# Tuning an antibody against a PadR family regulator

The target, a PadR family transcriptional regulator from Streptomycetaceae: MDPSQLLKGVLDLAVLAVLREEDGYGYDVLRRLRKAGLDDVGDASVYGTLRRLYNAGLLTSYVVASDEGPNRKYYALNEPGRQRFRESTDTWNSFARTMSELVGETR

The starting antibody Fv: VH: EVQLVQSGAEVKKPGSSVKVSCKASGYTISLEEVHWVRQAPGQSLEWIGYIEPLADYTDYNQKFKNRATLTVDNPTNTAYMELSSLRSEDTAFYYCVNTMPYTSYWGQGTLVTVSS VL: DIQLTQSPSTLSASVGDRVTITCRASESVDVFYTNLLTWFQQKPGKAPKLLMYAASNLHSGVPSRFSGSGSGTEFTLTISSLQPDDFATYYCQQQYDLPASFGQGTKVEVK

The predicted pose of the binder on its target:
């Protein structure tokens, strides 16, 4: 199974995880997801996810002036976003443990 | 006191193009997403696409891909939607929309009529 | 794409009636217990007006007789006691995925 199909249900959590490490603008988030091994994630999915999380009240945004180019819109977890990340991480870890047992995880 | 003021009604022939403007006041238009939505007379609303100006990113409803072009002009604080290869079914009110968490601001709408 | 289906398409009611409008999504619009389902009111010749966001939150200045509920794929807008100003067309919209689709509308008209 392609790893990107497994991500299809949890891209929201992956984006929260990236932003939990460090605030980021859209292309930066995309780049960090791909660096983490999610090579098949596209622009539309990441920008759509950022917009989805922002509209859900889990992110704030701010503009950073650039000396060399256009200003950039950064996204950051707010306190609701950090709380949702912790809860979702716990849910994911429980689900992942269950799936590993069901699949018959090998070493 | 955010306002979005759109250009006036237009009558167009099939095959031509239209460019609708949306001038923002009370905020800097390039700092927020601009969405475009249309509504044919007596019909529901239909999403055309959006632009995130700071990311230089656009996304379109597949129905309008290759016919719609969204831009923002910072000096005039104005967003534009251009629709090419017009057909009679493109007759509609066209709205620009600024969406923020917990609110949205709509332009007054621009009637574009495509006569056959 | 996520399709939204409203019911009924048209509703005849009198001032004081309790009105319920439903919106069904073809896929879940839930992200971390927030449902990205918005309700708009539209009167003839006017742009849509935001009523509710995130399924159940009233937009600032909207009367408390409006309420929203539901999760996942099924949502309702309720007007507890219809007022003369409430005769209008109501739309649901999802902002979970692009294209940001709308329901076909529910016209609430005088009986």
């Amino acid at each position: 199974m392609d790893p990107s199909q497994l991500l299809k249900g949890v891209l929201d959590l992956a984006v929260l995880a990236v932003l939990r490490e460090e605030d980021g603008y859209g292309y930066d988030v995309l780049r960090r997801l791909r660096k983490a091994g999610l090579d098949d994630v596209g622009d539309a999915s990441v920008y759509g996810t950022l917009r989805r999380l922002y509209n859900a009240g889990l992110l704030t945004s701010y503009v950073v002036a650039s000396d060399e180019g256009p200003n950039r819109k950064y996204y950051a977890l707010n306190e609701p976003g950090r709380q949702r990340f912790r809860e979702s991480t716990d849910t994911w870890n429980s689900f992942a443990r269950t799936m590993s047992e069901l699949v018959g995880e090998t070493r | 006191e955010v306002q979005l003021v759109q250009s006036g009604a237009e009558v167009k022939k099939p095959g031509s193009s239209v460019k609708v403007s949306c001038k923002a006041s009370g905020y800097t238009i390039s700092l927020e997403e601009v969405h475009w939505v249309r509504q044919a007379p007596g019909q529901s609303l239909e999403w055309i696409g959006y632009i995130e100006p700071l990311a230089d990113y656009t996304d379109y409803n597949q129905k309008f891909k290759n016919r719609a072009t969204l831009t923002v002009d910072n000096p005039t604080n104005t967003a534009y939607m251009e629709l090419s290869s017009l057909r009679s079914e493109d007759t509609a009110f066209y709205y620009c929309v600024n969406t923020m968490p917990y609110t949205s601001y709509w332009g007054q709408g621009t009637l574009v009529t495509v006569s056959s | 794409d996520i399709q939204l289906t409203q019911s009924p398409s048209t509703l005849s009611a009198s001032v004081g009636d309790r009105v319920t409008i439903t919106c069904r999504a073809s896929e879940s619009v839930d992200v971390f217990y927030t449902n990205l389902l918005t309700w708009f009111q539209q009167k003839p010749g006017k742009a849509p007006k935001l009523l509710m966001y995130a399924a159940s939150n009233l937009h600032s200045g909207v009367p408390s007789r409006f309420s929203g509920s539901g999760s996942g794929t099924e949502f309702t807008l309720t007007i507890s006691s219809l007022q003369p100003d409430d005769f209008a067309t109501y739309y649901c919209q999802q902002q979970y995925d692009l294209p940001a689709s709308f329901g076909q509308g529910t016209k609430v008209e005088v009986k």

Antibody residues are marked HC (heavy chain) or LC (light chain) and numbered sequentially along each chain. Unmarked residues are the target's.

The site is largely helical. The light chain covers Arg51, Arg52, Asn55 and Ala56 and reaches a pocket around Leu16, Leu53 and Leu58. The heavy chain meets Tyr54 and, on a strand, Val63.

All structures and binding outcomes here come from a prediction model, not from measurement. Each round mutates the parent, the best design so far.

## Round 1: methionine in place of HC Leu31, glycine in place of HC Leu54, serine in place of LC Leu36

HC Leu31 (CDR-H1) grazes Val63 and Lys73, HC Leu54 (CDR-H2) rests on Val63, and LC Leu36 (CDR-L1) covers Arg52, Asn55 and Ala56. What does replacing all three do?

Result: Predicted affinity decreases. HC Met31 packs against Val63, and both new HC residues form backbone hydrogen bonds with Lys73, but LC Ser36 loses hold of the target. The lost leucine packing may outweigh the gains.

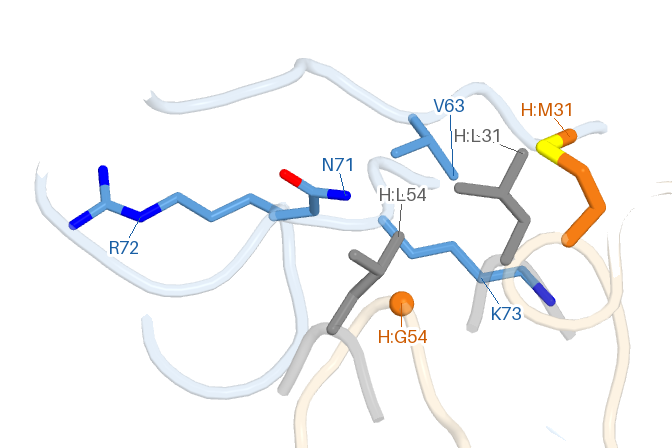
HC Gly54 and HC Met31 near Val63 and Lys73, with old side chains gray, new ones orange and target residues blue. Throughout, dashed lines are the polar contacts of just the one model drawn; the discussion ignores those that don't recur across predictions.

## Round 2: isoleucine in place of LC Leu36

Does an isomer change the fit against Arg52, Asn55 and Ala56?

Result: The variant scores about level with the parent, which stays. LC Ile36 keeps Asn55 and Ala56 but releases Arg52. Similar hydrophobic bulk seems sufficient.

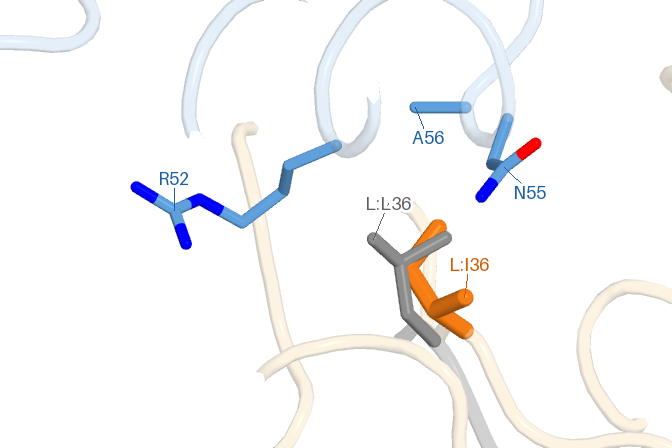
Isoleucine at LC 36 beside Arg52, Asn55 and Ala56.

## Round 3: arginine in place of HC Glu52, arginine in place of LC Tyr33, glycine in place of LC Tyr96

HC Glu52 (CDR-H2) brushes Lys73, LC Tyr33 (CDR-L1) brushes Arg84, and LC Tyr96 (CDR-L3) lies against Arg52. How does the variant compare?

Result: It is predicted to bind far worse, and no reliable pose emerges. Placing arginines near positive target residues could cause repulsion, while glycine removes a packing ring.

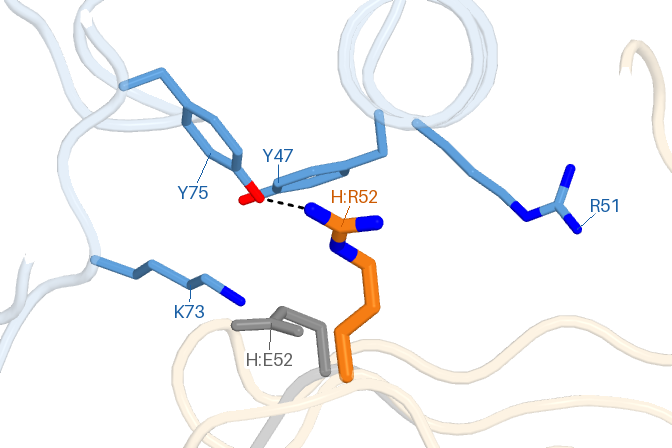
Arginine at HC 52 with Tyr47, Arg51, Lys73 and Tyr75.

## Round 4: glutamine in place of HC Glu52, leucine in place of LC Phe32, threonine in place of LC Tyr96

LC Phe32 (CDR-L1) fills the pocket, touching Asp12, Leu13, Leu16, Leu53, Leu58, Arg84 and Ser88. The other two sit by Lys73 and Arg52. What do these uncharged replacements do?

Result: Predicted affinity is essentially unchanged, and the parent stays. LC Leu32 retains Asp12, Leu58 and Arg84, including a backbone hydrogen bond to Arg84. The glutamine and threonine make only glancing contact. New packing elsewhere, including HC Tyr50 on Arg51, may compensate.

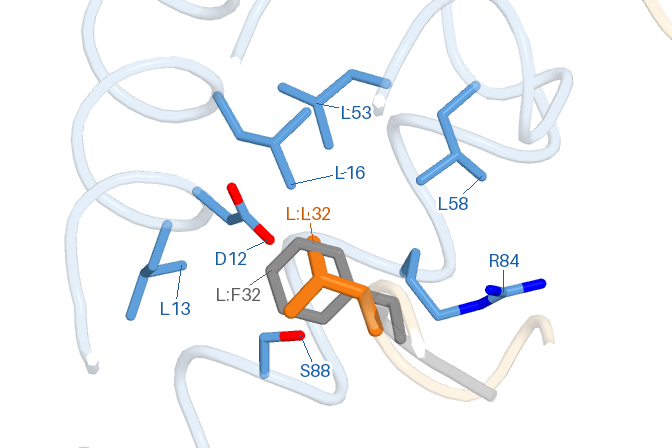
Leucine at LC 32 among Asp12, Leu16, Leu53, Leu58 and Arg84.

## Round 5: isoleucine in place of HC Leu54, tyrosine in place of LC Phe32, alanine in place of LC Leu36

These positions face Val63, the pocket and the Asn55–Ala56 patch, respectively. Does binding shift?

Result: The design is expected to be a weaker binder. HC Ile54 adds Arg72 and Lys73, but LC Tyr32 keeps only Asp12 and Arg84, and LC Ala36 makes no lasting contact. As in round 1, shrinking LC 36 is a plausible cause.

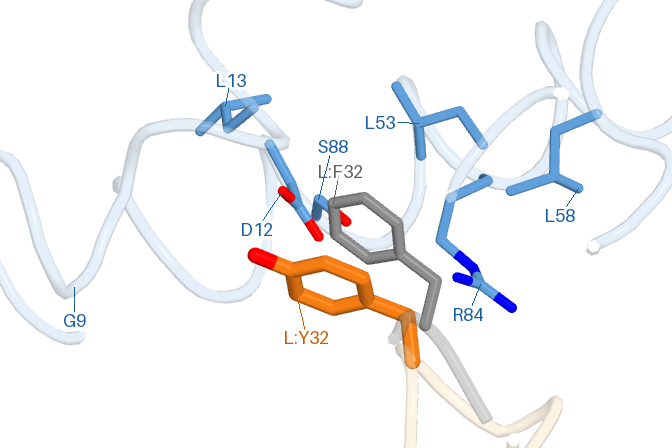
Tyrosine at LC 32 with Asp12, Leu53, Leu58 and Arg84.

## Round 6: isoleucine in place of HC Met100, glycine in place of LC Tyr33, serine in place of LC Leu98

HC Met100 (CDR-H3) has no stable target contact, LC Tyr33 skims Arg84, and LC Leu98 (CDR-L3) leans on Arg51. What follows?

Result: Predicted affinity increases, and this becomes the parent. None of the new residues holds the target, although HC Tyr50 gains Arg51 and LC Val31 gains Ala56. Both contacts also appeared in round 4 without benefit, so they do not explain the gain, and no single mutation can be credited.

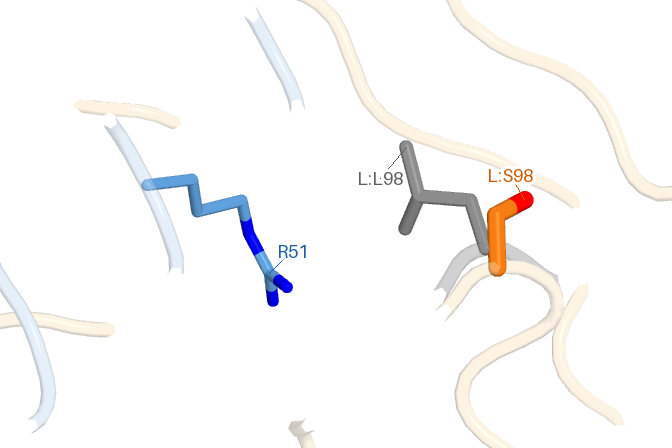
Serine at LC 98 near Arg51.

## Round 7: arginine in place of HC Tyr57, histidine in place of LC Phe32, lysine in place of LC Tyr96

HC Tyr57 (CDR-H2) packs against Asp43 and Tyr47, LC Phe32 occupies the pocket, and LC Tyr96 lies on Arg52 with a backbone hydrogen bond. How do more polar residues fare?

Result: The variant scores far below the parent and cannot be placed confidently. Histidine may suit the leucine-lined pocket poorly, and lysine may repel Arg52.

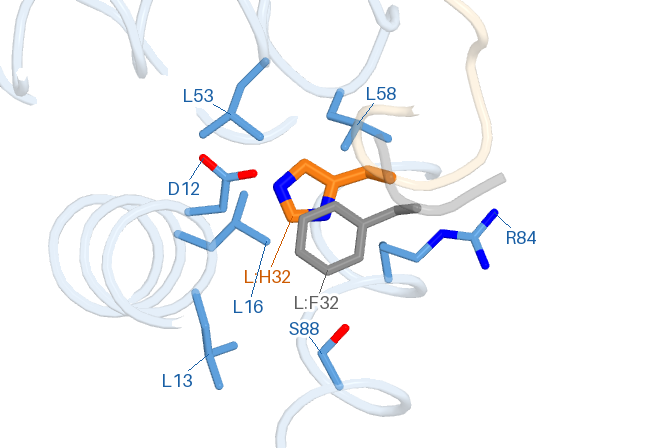
Histidine at LC 32, overlaid on the parent's pose, among Leu16, Leu53, Leu58 and Arg84.

## Round 8: methionine in place of HC Leu54, isoleucine in place of LC Val31, glutamate in place of LC Tyr96

HC Leu54 touches Val63 and Lys73, LC Val31 (CDR-L1) touches Arg52 and Ala56, and LC Tyr96 also meets Arg52. Which way does the prediction move?

Result: Predicted affinity decreases sharply. Yet LC Glu96 forms a salt bridge with Arg52, HC Met54 adds Asn71, and LC Ile31 trades Ala56 for Leu53. These contacts leave the drop unexplained: complementary charge does not guarantee a gain.

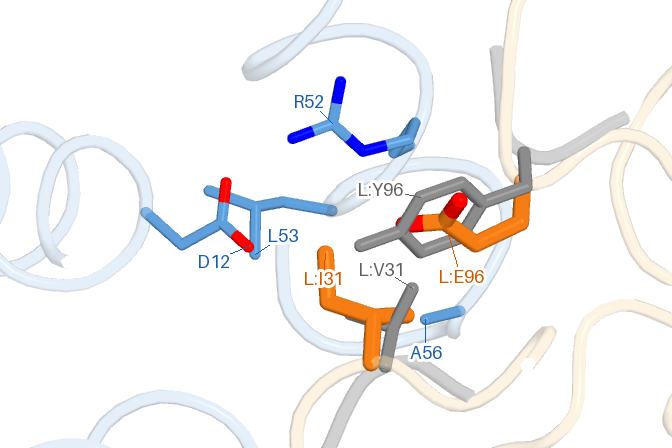
Isoleucine at LC 31 and glutamate at LC 96 near Arg52, Leu53 and Ala56.

## Round 9: valine in place of HC Pro101, tryptophan in place of LC Leu36, arginine in place of LC Tyr96

HC Pro101 (CDR-H3) sits against Tyr54, and both LC residues contact Arg52. What is the combined effect?

Result: A much weaker binder is expected, with no dependable pose. Tryptophan could crowd the helix, arginine could repel Arg52, and losing proline could loosen the loop.

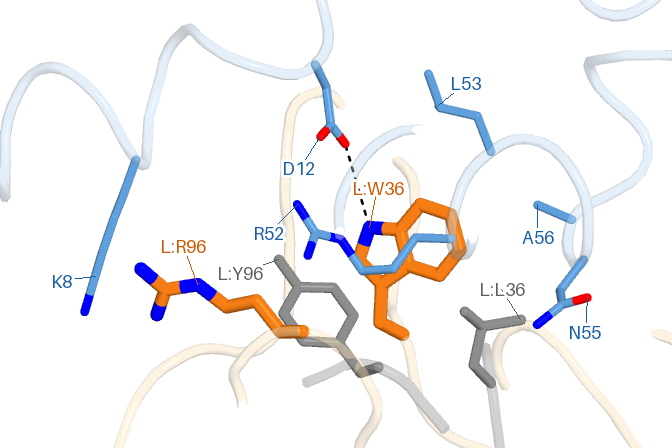
Tryptophan at LC 36 and arginine at LC 96 near Arg52, Asn55 and Ala56.

## Round 10: valine in place of LC Leu36

The leucine spans Arg52, Asn55 and Ala56. What difference does one carbon make?

Result: The variant is predicted to bind worse. LC Val36 reaches only Ala56. This lone mutation suggests that reach matters, consistent with the serine and alanine variants.

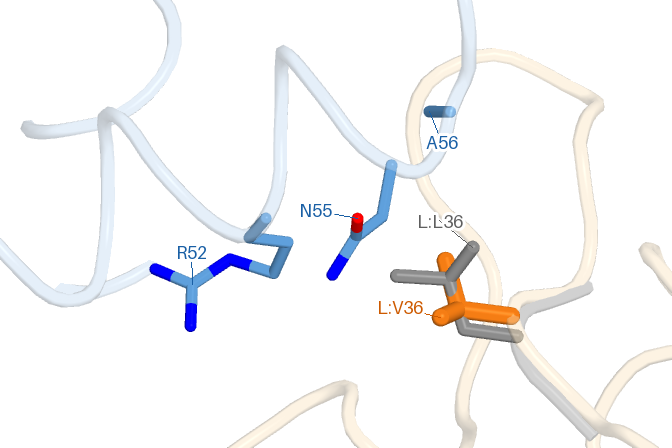
Valine at LC 36 beside Arg52, Asn55 and Ala56.

## Round 11: tyrosine in place of LC Phe32

The ring touches Asp12, Leu16, Leu53, Leu58 and Arg84. What does adding a hydroxyl do?

Result: The variant scores about the same, so the parent remains. Tyrosine keeps all those contacts, although HC Leu54 slips off Val63. The pocket apparently accepts either ring, which points to the other mutations in round 5.

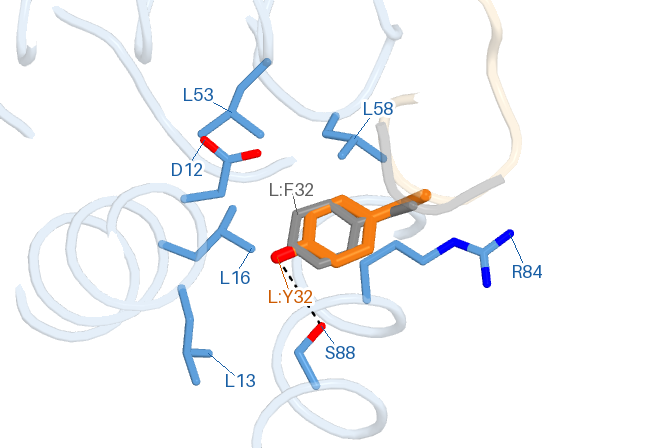
Tyrosine at LC 32 among Asp12, Leu16, Leu53, Leu58 and Arg84.

## Round 12: tyrosine in place of HC Leu31

This leucine only skims Val63 and Lys73. How does an aromatic compare?

Result: It is predicted to bind better and becomes the parent. HC Tyr31 packs against Val63 and makes a backbone hydrogen bond to Lys73. That bond appeared with leucine in rounds 2 and 4 without benefit, so fuller packing is the likelier reason. Methionine made similar contacts in round 1, where other mutations may have masked them.

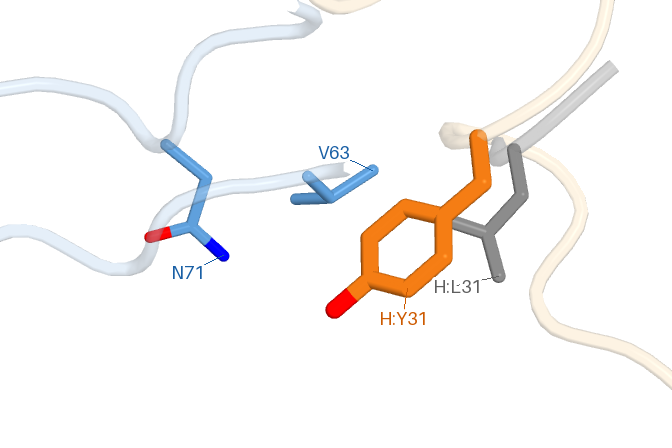
Tyrosine at HC 31 near Val63 and Asn71.

## Round 13: phenylalanine in place of LC Asp97

LC Asp97 (CDR-L3) lies just within reach of Arg52. What happens when a ring replaces the charge?

Result: This design scores below the parent, although LC Phe97 packs against Arg52. The aspartate may offer useful electrostatic attraction even without close contact.

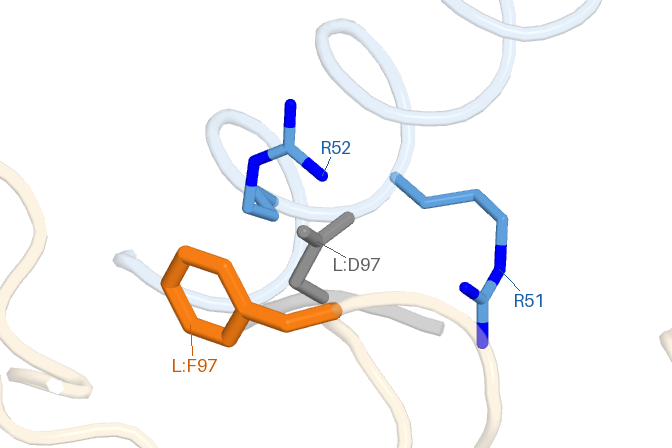
Phenylalanine at LC 97 beside Arg51 and Arg52.

## Round 14: glycine in place of HC Pro101, leucine in place of HC Tyr102, leucine in place of LC Ser98

In CDR-H3, HC Pro101 rests on Tyr54 and HC Tyr102 brushes Gly57. LC Ser98 has no regular partner. How does this set perform?

Result: Predicted affinity decreases. HC Leu102 gains Asn55, LC Leu98 regains Arg51, and LC Asp97 forms a salt bridge with Arg52, but HC Gly101 only grazes Tyr54 and Asn55. Losing proline's packing and rigidity may cost more than these add.

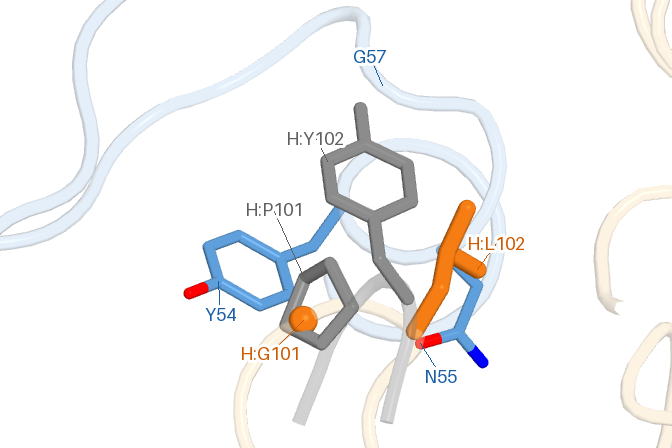
Glycine at HC 101 and leucine at HC 102 near Tyr54, Asn55 and Gly57.

## Round 15: glutamine in place of HC Glu33, glycine in place of HC Pro101, leucine in place of HC Thr103

HC Glu33 (CDR-H1) lies against Arg51, HC Pro101 against Tyr54, and HC Thr103 (CDR-H3) has no consistent contact. What is the outcome?

Result: The variant is expected to be a weaker binder. HC Gln33 keeps Arg51 but lacks the complementary charge, and neither HC Gly101 nor HC Leu103 holds the target. Proline loss is again a suspect, though never tested alone.

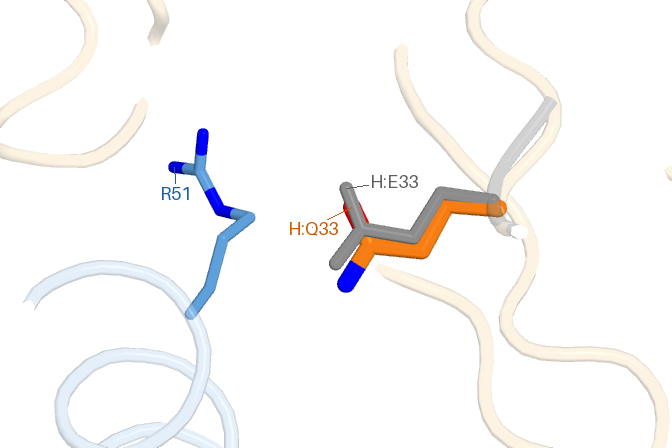
Glutamine at HC 33 beside Arg51.

## The final design

The best design, from round 12: VH: EVQLVQSGAEVKKPGSSVKVSCKASGYTISYEEVHWVRQAPGQSLEWIGYIEPLADYTDYNQKFKNRATLTVDNPTNTAYMELSSLRSEDTAFYYCVNTIPYTSYWGQGTLVTVSS VL: DIQLTQSPSTLSASVGDRVTITCRASESVDVFGTNLLTWFQQKPGKAPKLLMYAASNLHSGVPSRFSGSGSGTEFTLTISSLQPDDFATYYCQQQYDSPASFGQGTKVEVK

It carries HC Tyr31, HC Ile100, LC Gly33 and LC Ser98 and is predicted to bind far better than the start, with moderate confidence in the modelled interface.

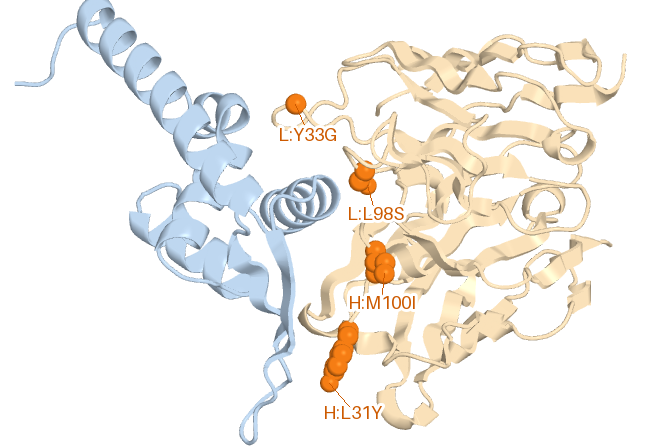
The final complex, with the target pale blue, the antibody pale orange and mutated side chains as orange spheres.

## What this target wants

The predictions favor phenylalanine or tyrosine at LC 32 for the pocket, leucine or isoleucine at LC 36 over Asn55 and Ala56, and tyrosine at HC 31 against Val63. Leucine at LC 32 is also tolerated in one combination.

Less directly, they favor keeping HC Pro101 on Tyr54, HC Tyr57 on Asp43 and Tyr47, and LC Tyr96 on Arg52, although threonine there passes in that same combination. Acidic residues seem suited to the basic surface: LC Asp97 near Arg52, HC Glu33 on Arg51, and HC Glu52, which forms a salt bridge with Lys73 in the final model.

The predictions argue against shortening LC 36 or putting a ring at LC 97. Evidence from combined mutations also discourages positive charge near Arg52, Lys73 or Arg84, and either charge at LC 96. Extra contacts alone do not ensure higher predicted affinity.